The target is a DUF4402 domain-containing protein from an Alphaproteobacteria bacterium.

Target sequence: MGIMRTAATVALSTAMLAGTAIAPAFAATNGSVGASSTGTATVTAFVGSLVRVTAVDDLALGTWTGTGALETSDSVCIWTTTGGYNVTATGSGVGGGFSLSNGASGTLDYAVKWDDAPTSSTLAAMTSGTALTGQVSGANTTDCNAGSSLTATVGVEITETDLTAADSGSYTGVLTLLIAPE

Starting minibinder: QDARLYIIILYYDEYDEDSLKKLEKAMEESLKALASKLTPEQRKMVEEQFKEKLEKAREEAKKKKQ

Here is the predicted structure of the unmutated complex.
Amino acid sequence: MGIMRTAATVALSTAMLAGTAIAPAFAATNGSVGASSTGTATVTAFVGSLVRVTAVDDLALGTWTGTGALETSDSVCIWTTTGGYNVTATGSGVGGGFSLSNGASGTLDYAVKWDDAPTSSTLAAMTSGTALTGQVSGANTTDCNAGSSLTATVGVEITETDLTAADSGSYTGVLTLLIAPE
Amino acid sequence: QDARLYIIILYYDEYDEDSLKKLEKAMEESLKALASKLTPEQRKMVEEQFKEKLEKAREEAKKKKQ
Repeated sequence: MGIMRTAATVALSTAMLAGTAIAPAFAATNGSVGASSTGTATVTAFVGSLVRVTAVDDLALGTWTGTGALETSDSVCIWTTTGGYNVTATGSGVGGGFSLSNGASGTLDYAVKWDDAPTSSTLAAMTSGTALTGQVSGANTTDCNAGSSLTATVGVEITETDLTAADSGSYTGVLTLLIAPE
Repeated sequence: QDARLYIIILYYDEYDEDSLKKLEKAMEESLKALASKLTPEQRKMVEEQFKEKLEKAREEAKKKKQ
């Protein structure tokens, strides 16, 4: 019969110390921003603590083949000094909406989803500008053990209905994720 | 249709002026890096969002000083 009472106490002490003494900062880049499939750079902004995001490409939803939705997801590393966080998503559409643009009057809405687990199939839908609270990072290191132990999943989807109605062409947009400790 | 979504990730955990200046600089650098990939309308929307996020963060910083 194993008793975990002592381990919980040790964990609390470690969390308190990590927030004040040890924060190797990584890695605001020289103006680099989110991922693409061929040249993506991850942007990490430092505001008093460290967030490491790994394996983030642009979310290339691809070319629609005429049926079905377009969807993709990516697993990311979220490490915080407190272990808890909230995430707020906003898009580049009207009013910060989740919509892509073809550079003219054409737009294409997408849905954004999040879960604080890697490779999740139970993603929670997000509303632009509304914080998704109560998220928990499971990261033990600032880079999730060099990316081998990622912590969260971001997913996006464009419905078949919206794709069917859209003019042909290339659609792009920007998704901004703001991560704050809790 | 061909769809691509660029991602900007921002974070902070303190409400002080040094941290807010770093956030503002990251915002500016993110927009510079994406400048050739965005329409003028998208760039303007992201700039407006960044301004709003900074204003809210500064307002929260005032509350925490009470």

All structures here were predicted, and every binding outcome was computed from them rather than measured.

## Variant 1: positions 4 and 11

With R4H+Y11E, predicted binding was better. Both positions lie on the binder's strand, which pairs with target strands through backbone hydrogen bonds. H4 gave up arginine's salt bridge to the target's D58 but lay against D58 and A60. Y11 had touched the target's A45, F46, V51 and I179, whereas E11 met V51, R52 and V53 and hydrogen-bonded to the V53 backbone. Glutamate plausibly suits the positive R52, though the pose also shifted and neither mutation was tested alone. This became the working design.

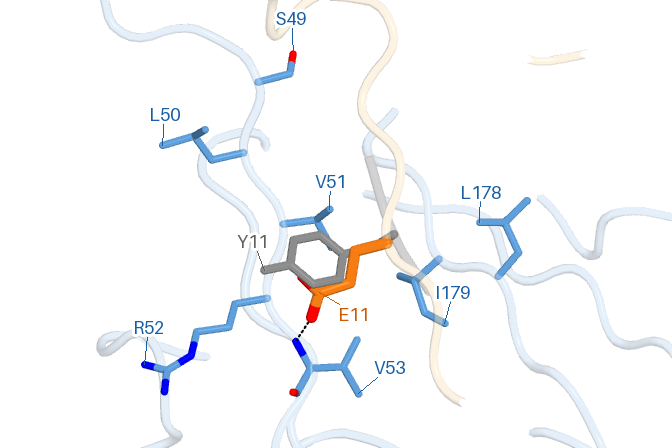
Y11E near target V51, R52 and V53, with the old side chain gray, the new one orange and target residues blue. Throughout, dashed lines are the polar contacts of just the one model drawn; the text counts only contacts that most of the models share.

## Variant 2: positions 4 and 49

H4S+Q49N sharply weakened predicted affinity. Serine kept the strand's backbone bonds but no longer reached the target's D58 and A60. On the binder's second helix, Q49 had hydrogen-bonded to the target's T90 and G91, while the shorter N49 merely rested on T90. Either loss could have mattered.

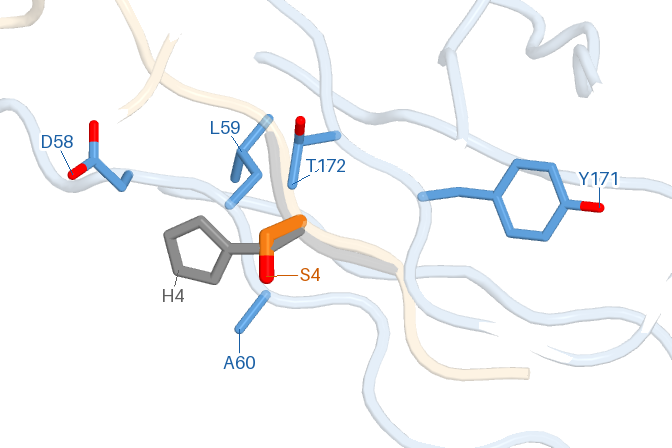
H4S near target D58, A60 and T172.

## Variant 3: positions 1 and 4

Q1S+H4S seemed to hurt modelled binding badly, and no reliable pose emerged. At the binder's tip, Q1 had hydrogen-bonded to the backbone of the target's W64, L163 and A166 and nestled against Y171. Serine is probably too short to span that site, although position 4 was trimmed too.

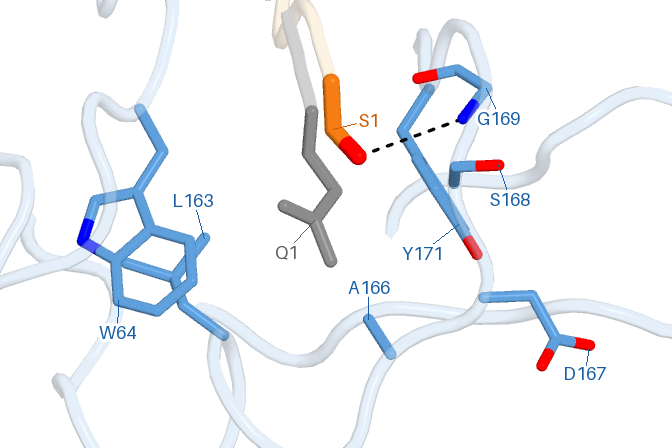
Q1S near target W64, L163, A166 and Y171.

## Variant 4: positions 12, 30 and 49

Y12I+S30N+Q49N raised predicted binding above the working design's. Y12 had been contributing only backbone pairing with the target's I179. Isoleucine, a branched residue well suited to strands, kept that and added hydrophobic contact with the target's L178 and A180. N49 traded glutamine's bonds for one to the target's G96 backbone, and position 30, on the first helix, made no lasting contact either way. I12 is a plausible but unproven source of the gain. All three mutations were carried forward.

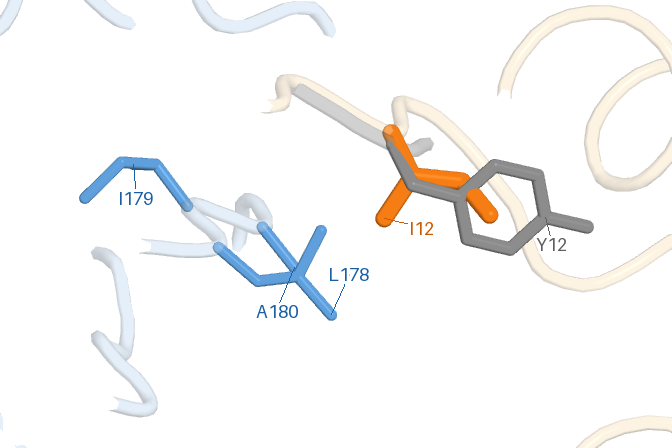
Y12I beside target L178, I179 and A180.

## Variant 5: positions 6, 9 and 26

Comparing Y6V+I9T+A26Q with the working design, the prediction strongly favored the working design. The variant could not be placed with confidence. In the binder's strand, Y6 had rested on the target's T172, and I9 on its hydrophobic V53, V56 and L177. Shrinking one and making the other polar may have loosened the strand. Helix residue A26 had had no regular target contact.

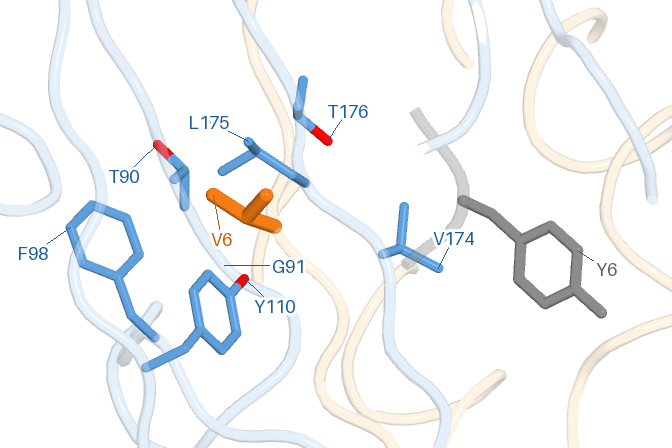
Y6V laid onto the earlier design's pose, near target V174, L175 and T176.

## Variant 6: positions 22 and 34

K22F+L34F behaved as a much poorer binder in the model. Neither first-helix position held a consistent target contact before or after, yet the pose shifted and the binder's L23 left the target's L178. The bulky rings may have disturbed the helix, but the contacts offer no direct explanation.

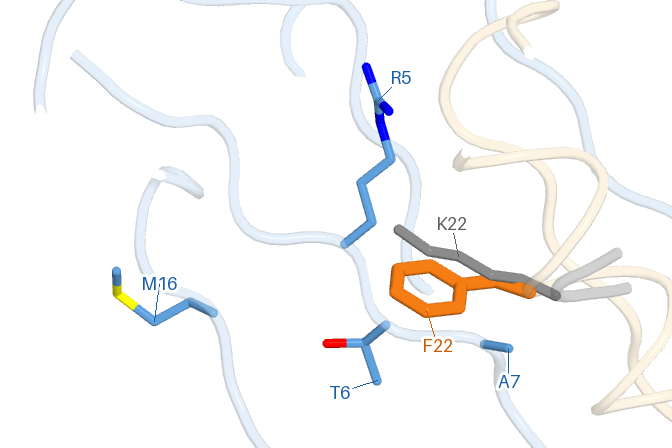
K22F, with target R5, T6, A7 and M16.

## Variant 7: positions 3 and 9

Under A3L+I9F, computed binding was far worse. A3 had paired with the target's L61 and G62, but L3 landed by L178 and A180. F9 left isoleucine's hydrophobic patch for the target's D58, L59 and V174, and the binder's Q1 lost contacts. The larger side chains apparently did not fit the original alignment.

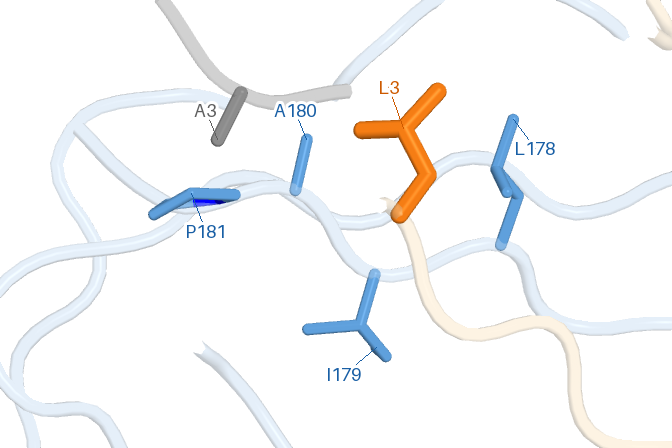
A3L near target L178 and A180, with the old binder laid onto the new pose.

## Variant 8: positions 2, 11 and 12

D2M+E11A+I12L cut predicted affinity steeply. Methionine could not keep aspartate's hydrogen bond to the target's T63. A11 touched V51 in place of the target's R52 and V53, and L12 lost isoleucine's contact with L178 and A180. The backbone pairing at positions 2 and 12 survived, suggesting that pairing alone is not enough.

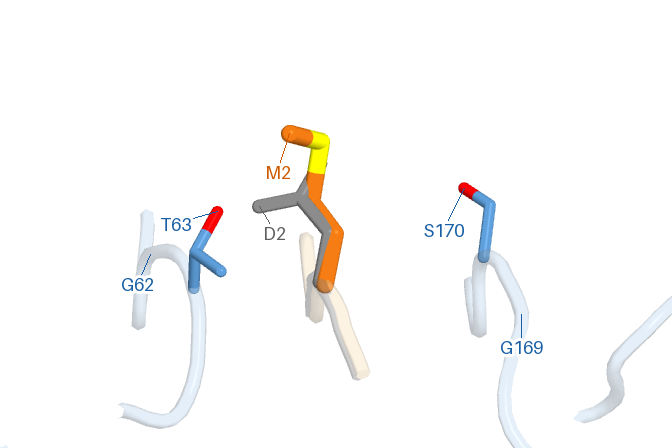
D2M near target T63, G169 and S170.

## Variant 9: positions 5 and 7

L5Y+I7T looked very harmful to predicted binding. L5 had sat among the target's L59, Y110 and L175, with I7 against V56, D58 and L59. The binder adopted a different pose, with Y5 on the target's L178 and T7 hydrogen-bonded to T176. A bulky tyrosine and a polar threonine probably both suit the original hydrophobic groove poorly.

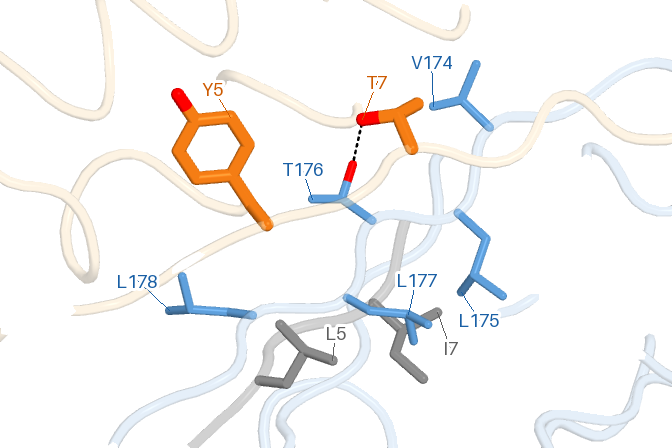
L5Y+I7T near target V174, T176 and L178, with the old binder laid onto the new pose.

## Variant 10: positions 2 and 10

With D2Q+L10K on the binder, predicted binding fell a long way. D2 had bonded to the target's T63, and L10 had covered T176 and L178. In the new pose, Q2 moved to the target's A180, while K10 only grazed the area around Y171. Putting a charge against hydrophobic L178 may have upset the original arrangement.

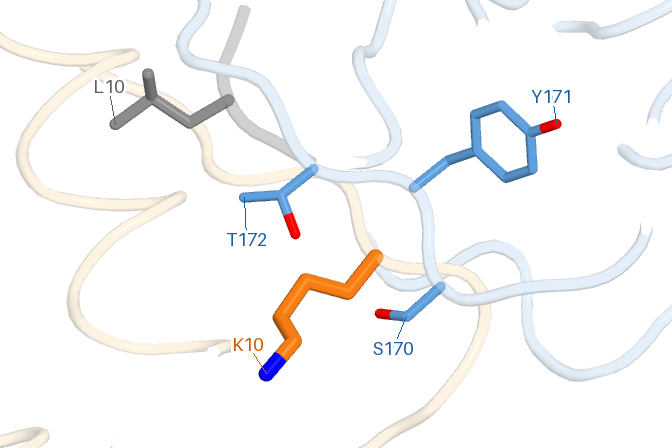
L10K near target S170, Y171 and T172, with the old binder laid onto the new pose.

## Variant 11: positions 9 and 30

I9L+N30M lost to the working design on predicted binding. L9 retained isoleucine's partners and also engaged the target's T42 to A45, a stretch that M30 touched where N30 had touched nothing consistently. But the pose shifted, and the binder's H4 lost the target's D58 and A60. The new contacts apparently did not compensate.

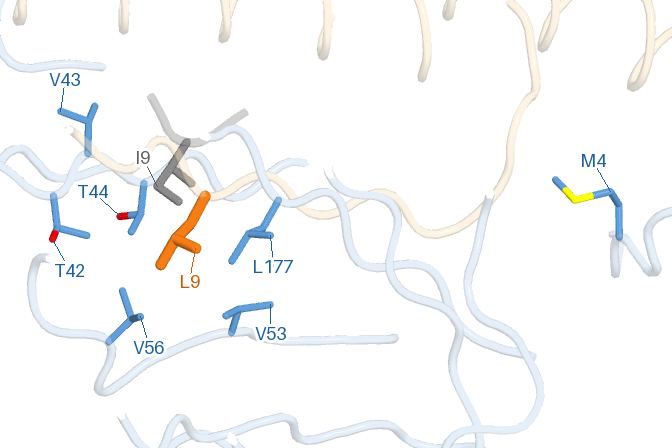
I9L among target T42, T44, V53, V56 and L177.

## Variant 12: positions 29 and 34

E29F+L34F came out as a severely compromised binder in the prediction. These helix positions had no persistent target contact in either form, but the binder's I7 lost the target's D58, and its L23 lost L178. The effect was presumably indirect. L34F was shared with variant 6, making it a suspect.

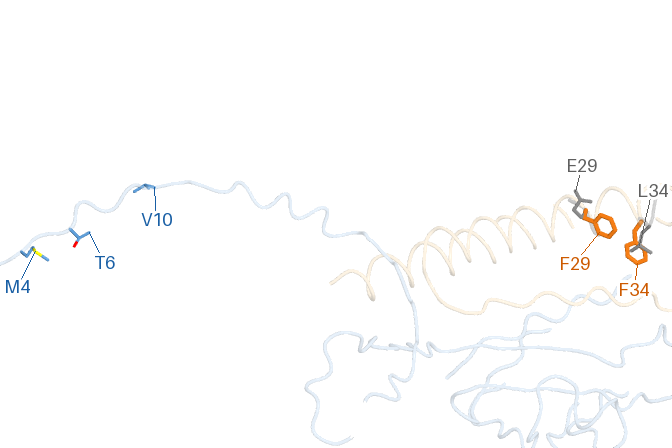
L34F and E29F, with target M4, T6 and V10.

## Variant 13: positions 5, 29 and 33

Under L5S+E29T+A33V, modelled binding was much worse. The pose changed, and S5 only brushed the target's V53 and L178, away from leucine's groove. The two helix positions, previously without regular partners, now met the target, T29 at S92 and V33 at T90, G95 and G96. Together with variant 9, this suggests that position 5 needs a medium-sized hydrophobic side chain.

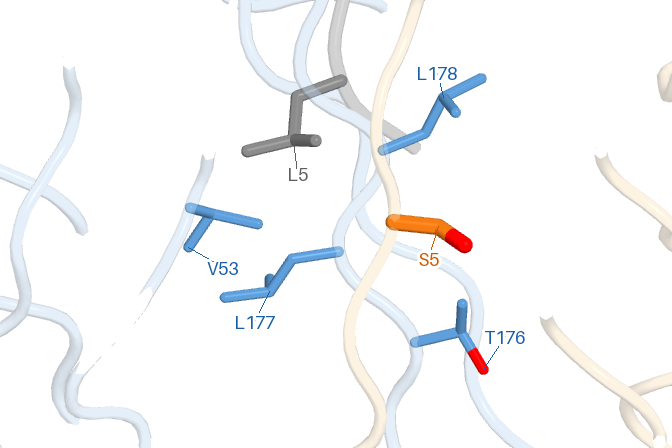
L5S near target V53 and L178, with the old binder laid onto the new pose.

## Variant 14: positions 53 and 57

K53M+A57L improved predicted affinity. On the second helix, K53 had only skimmed the target's T88, T90 and G129, and A57 had had no regular partner. Both replacements settled onto the target's L178, joining the binder's L10, I12 and L23. Burying that leucine more fully is a likely explanation, and the pair entered the working design.

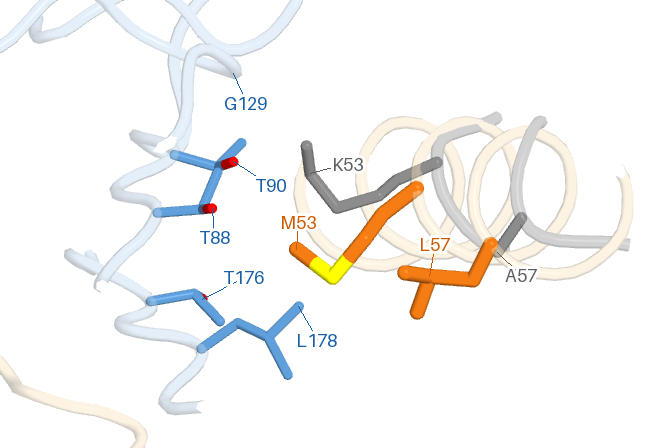
K53M+A57L near target T88, T90 and L178.

## Variant 15: positions 3 and 13

A3I+D13P appeared to damage computed binding heavily. I3 reached beyond the target's L61 to L100, I158 and Y171, but lost alanine's backbone bond to L61. Just past the strand, D13 had formed a salt bridge with the target's R52 and a hydrogen bond to the V51 backbone. Proline, with no charge or backbone NH, kept only the contact with L50. The binder's H4 also lost the target's D58.

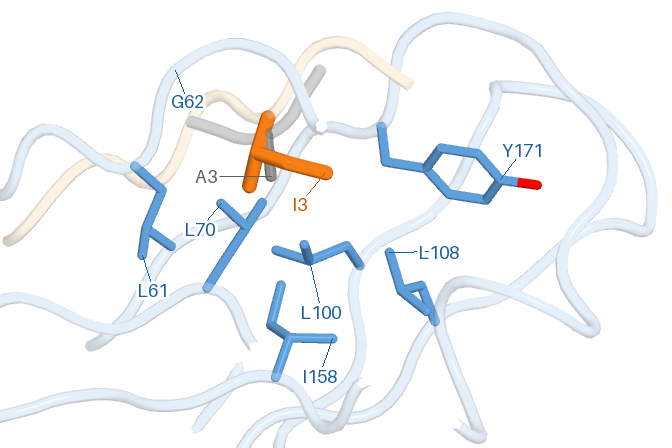
A3I among target L61, L100, I158 and Y171.

## Variant 16: positions 3 and 4

A3I+H4S brought predicted binding down. I3 again filled more hydrophobic space, while S4 touched the target's T172 in place of D58 and A60. Backbone bonds from binder positions 3 and 5 to the target's L61 and L59 disappeared, hinting that isoleucine pried the strands apart.

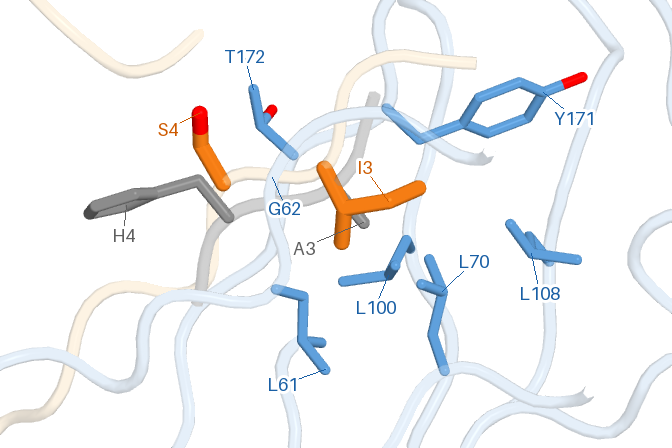
A3I+H4S near target L61, L100, Y171 and T172.

## Variant 17: positions 4 and 13

Between H4S+D13P and the working design, the predicted advantage went to the working design. S4 lacked histidine's hydrogen bond to the target's D58, and P13 scarcely met the target, giving up the R52 salt bridge. Losing both polar anchors plausibly explains the drop.

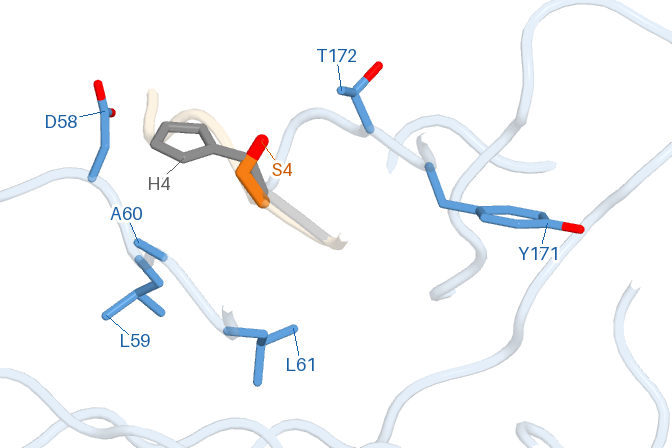
H4S near target D58, A60 and T172.

## What the predictions favor

The best design was variant 14, carrying R4H+Y11E+Y12I+S30N+Q49N+K53M+A57L. It had a confidently modelled interface and far better predicted binding than the start.

Final sequence: QDAHLYIIILEIDEYDEDSLKKLEKAMEENLKALASKLTPEQRKMVEENFKEMLEKLREEAKKKKQ

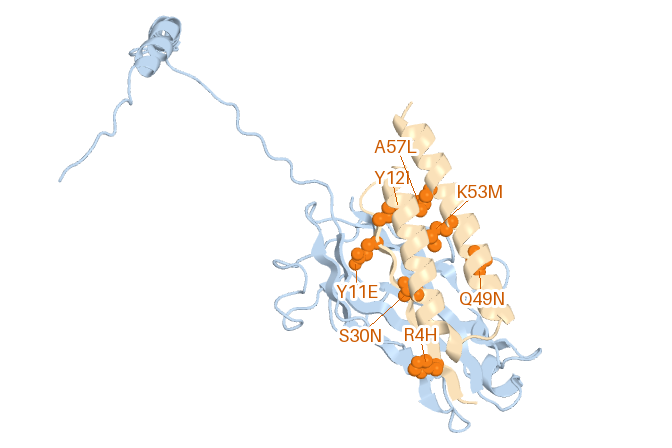
The final complex, with the target pale blue, the binder pale orange and side chains that differ from the start as orange spheres.

The predictions favor a binder strand paired along the target's G169 to I179 on one side and D58 to G62 on the other. Because mutations always came in groups, individual preferences remain inferences. On the binder, they point to a small A3, followed by aliphatic L5, I7 and I9 in the groove lined by the target's V53, V56, L59, L175 and L177.

Polar side chains are favored near the strand's ends: Q1 for the backbone of the target's L163 and A166, D2 for T63, H4 for D58, and acidic E11 and D13 beside R52. The target's L178 appears to want hydrophobic cover, supplied by the binder's L10, I12, L23, M53 and L57.

The predictions argue against bulk at binder position 3, polar replacements at 5, 7, 9 and 10, serine at 4, proline at 13 and added phenylalanines on the first helix. New contacts generally did not pay when they disturbed the strand's alignment or its polar anchors.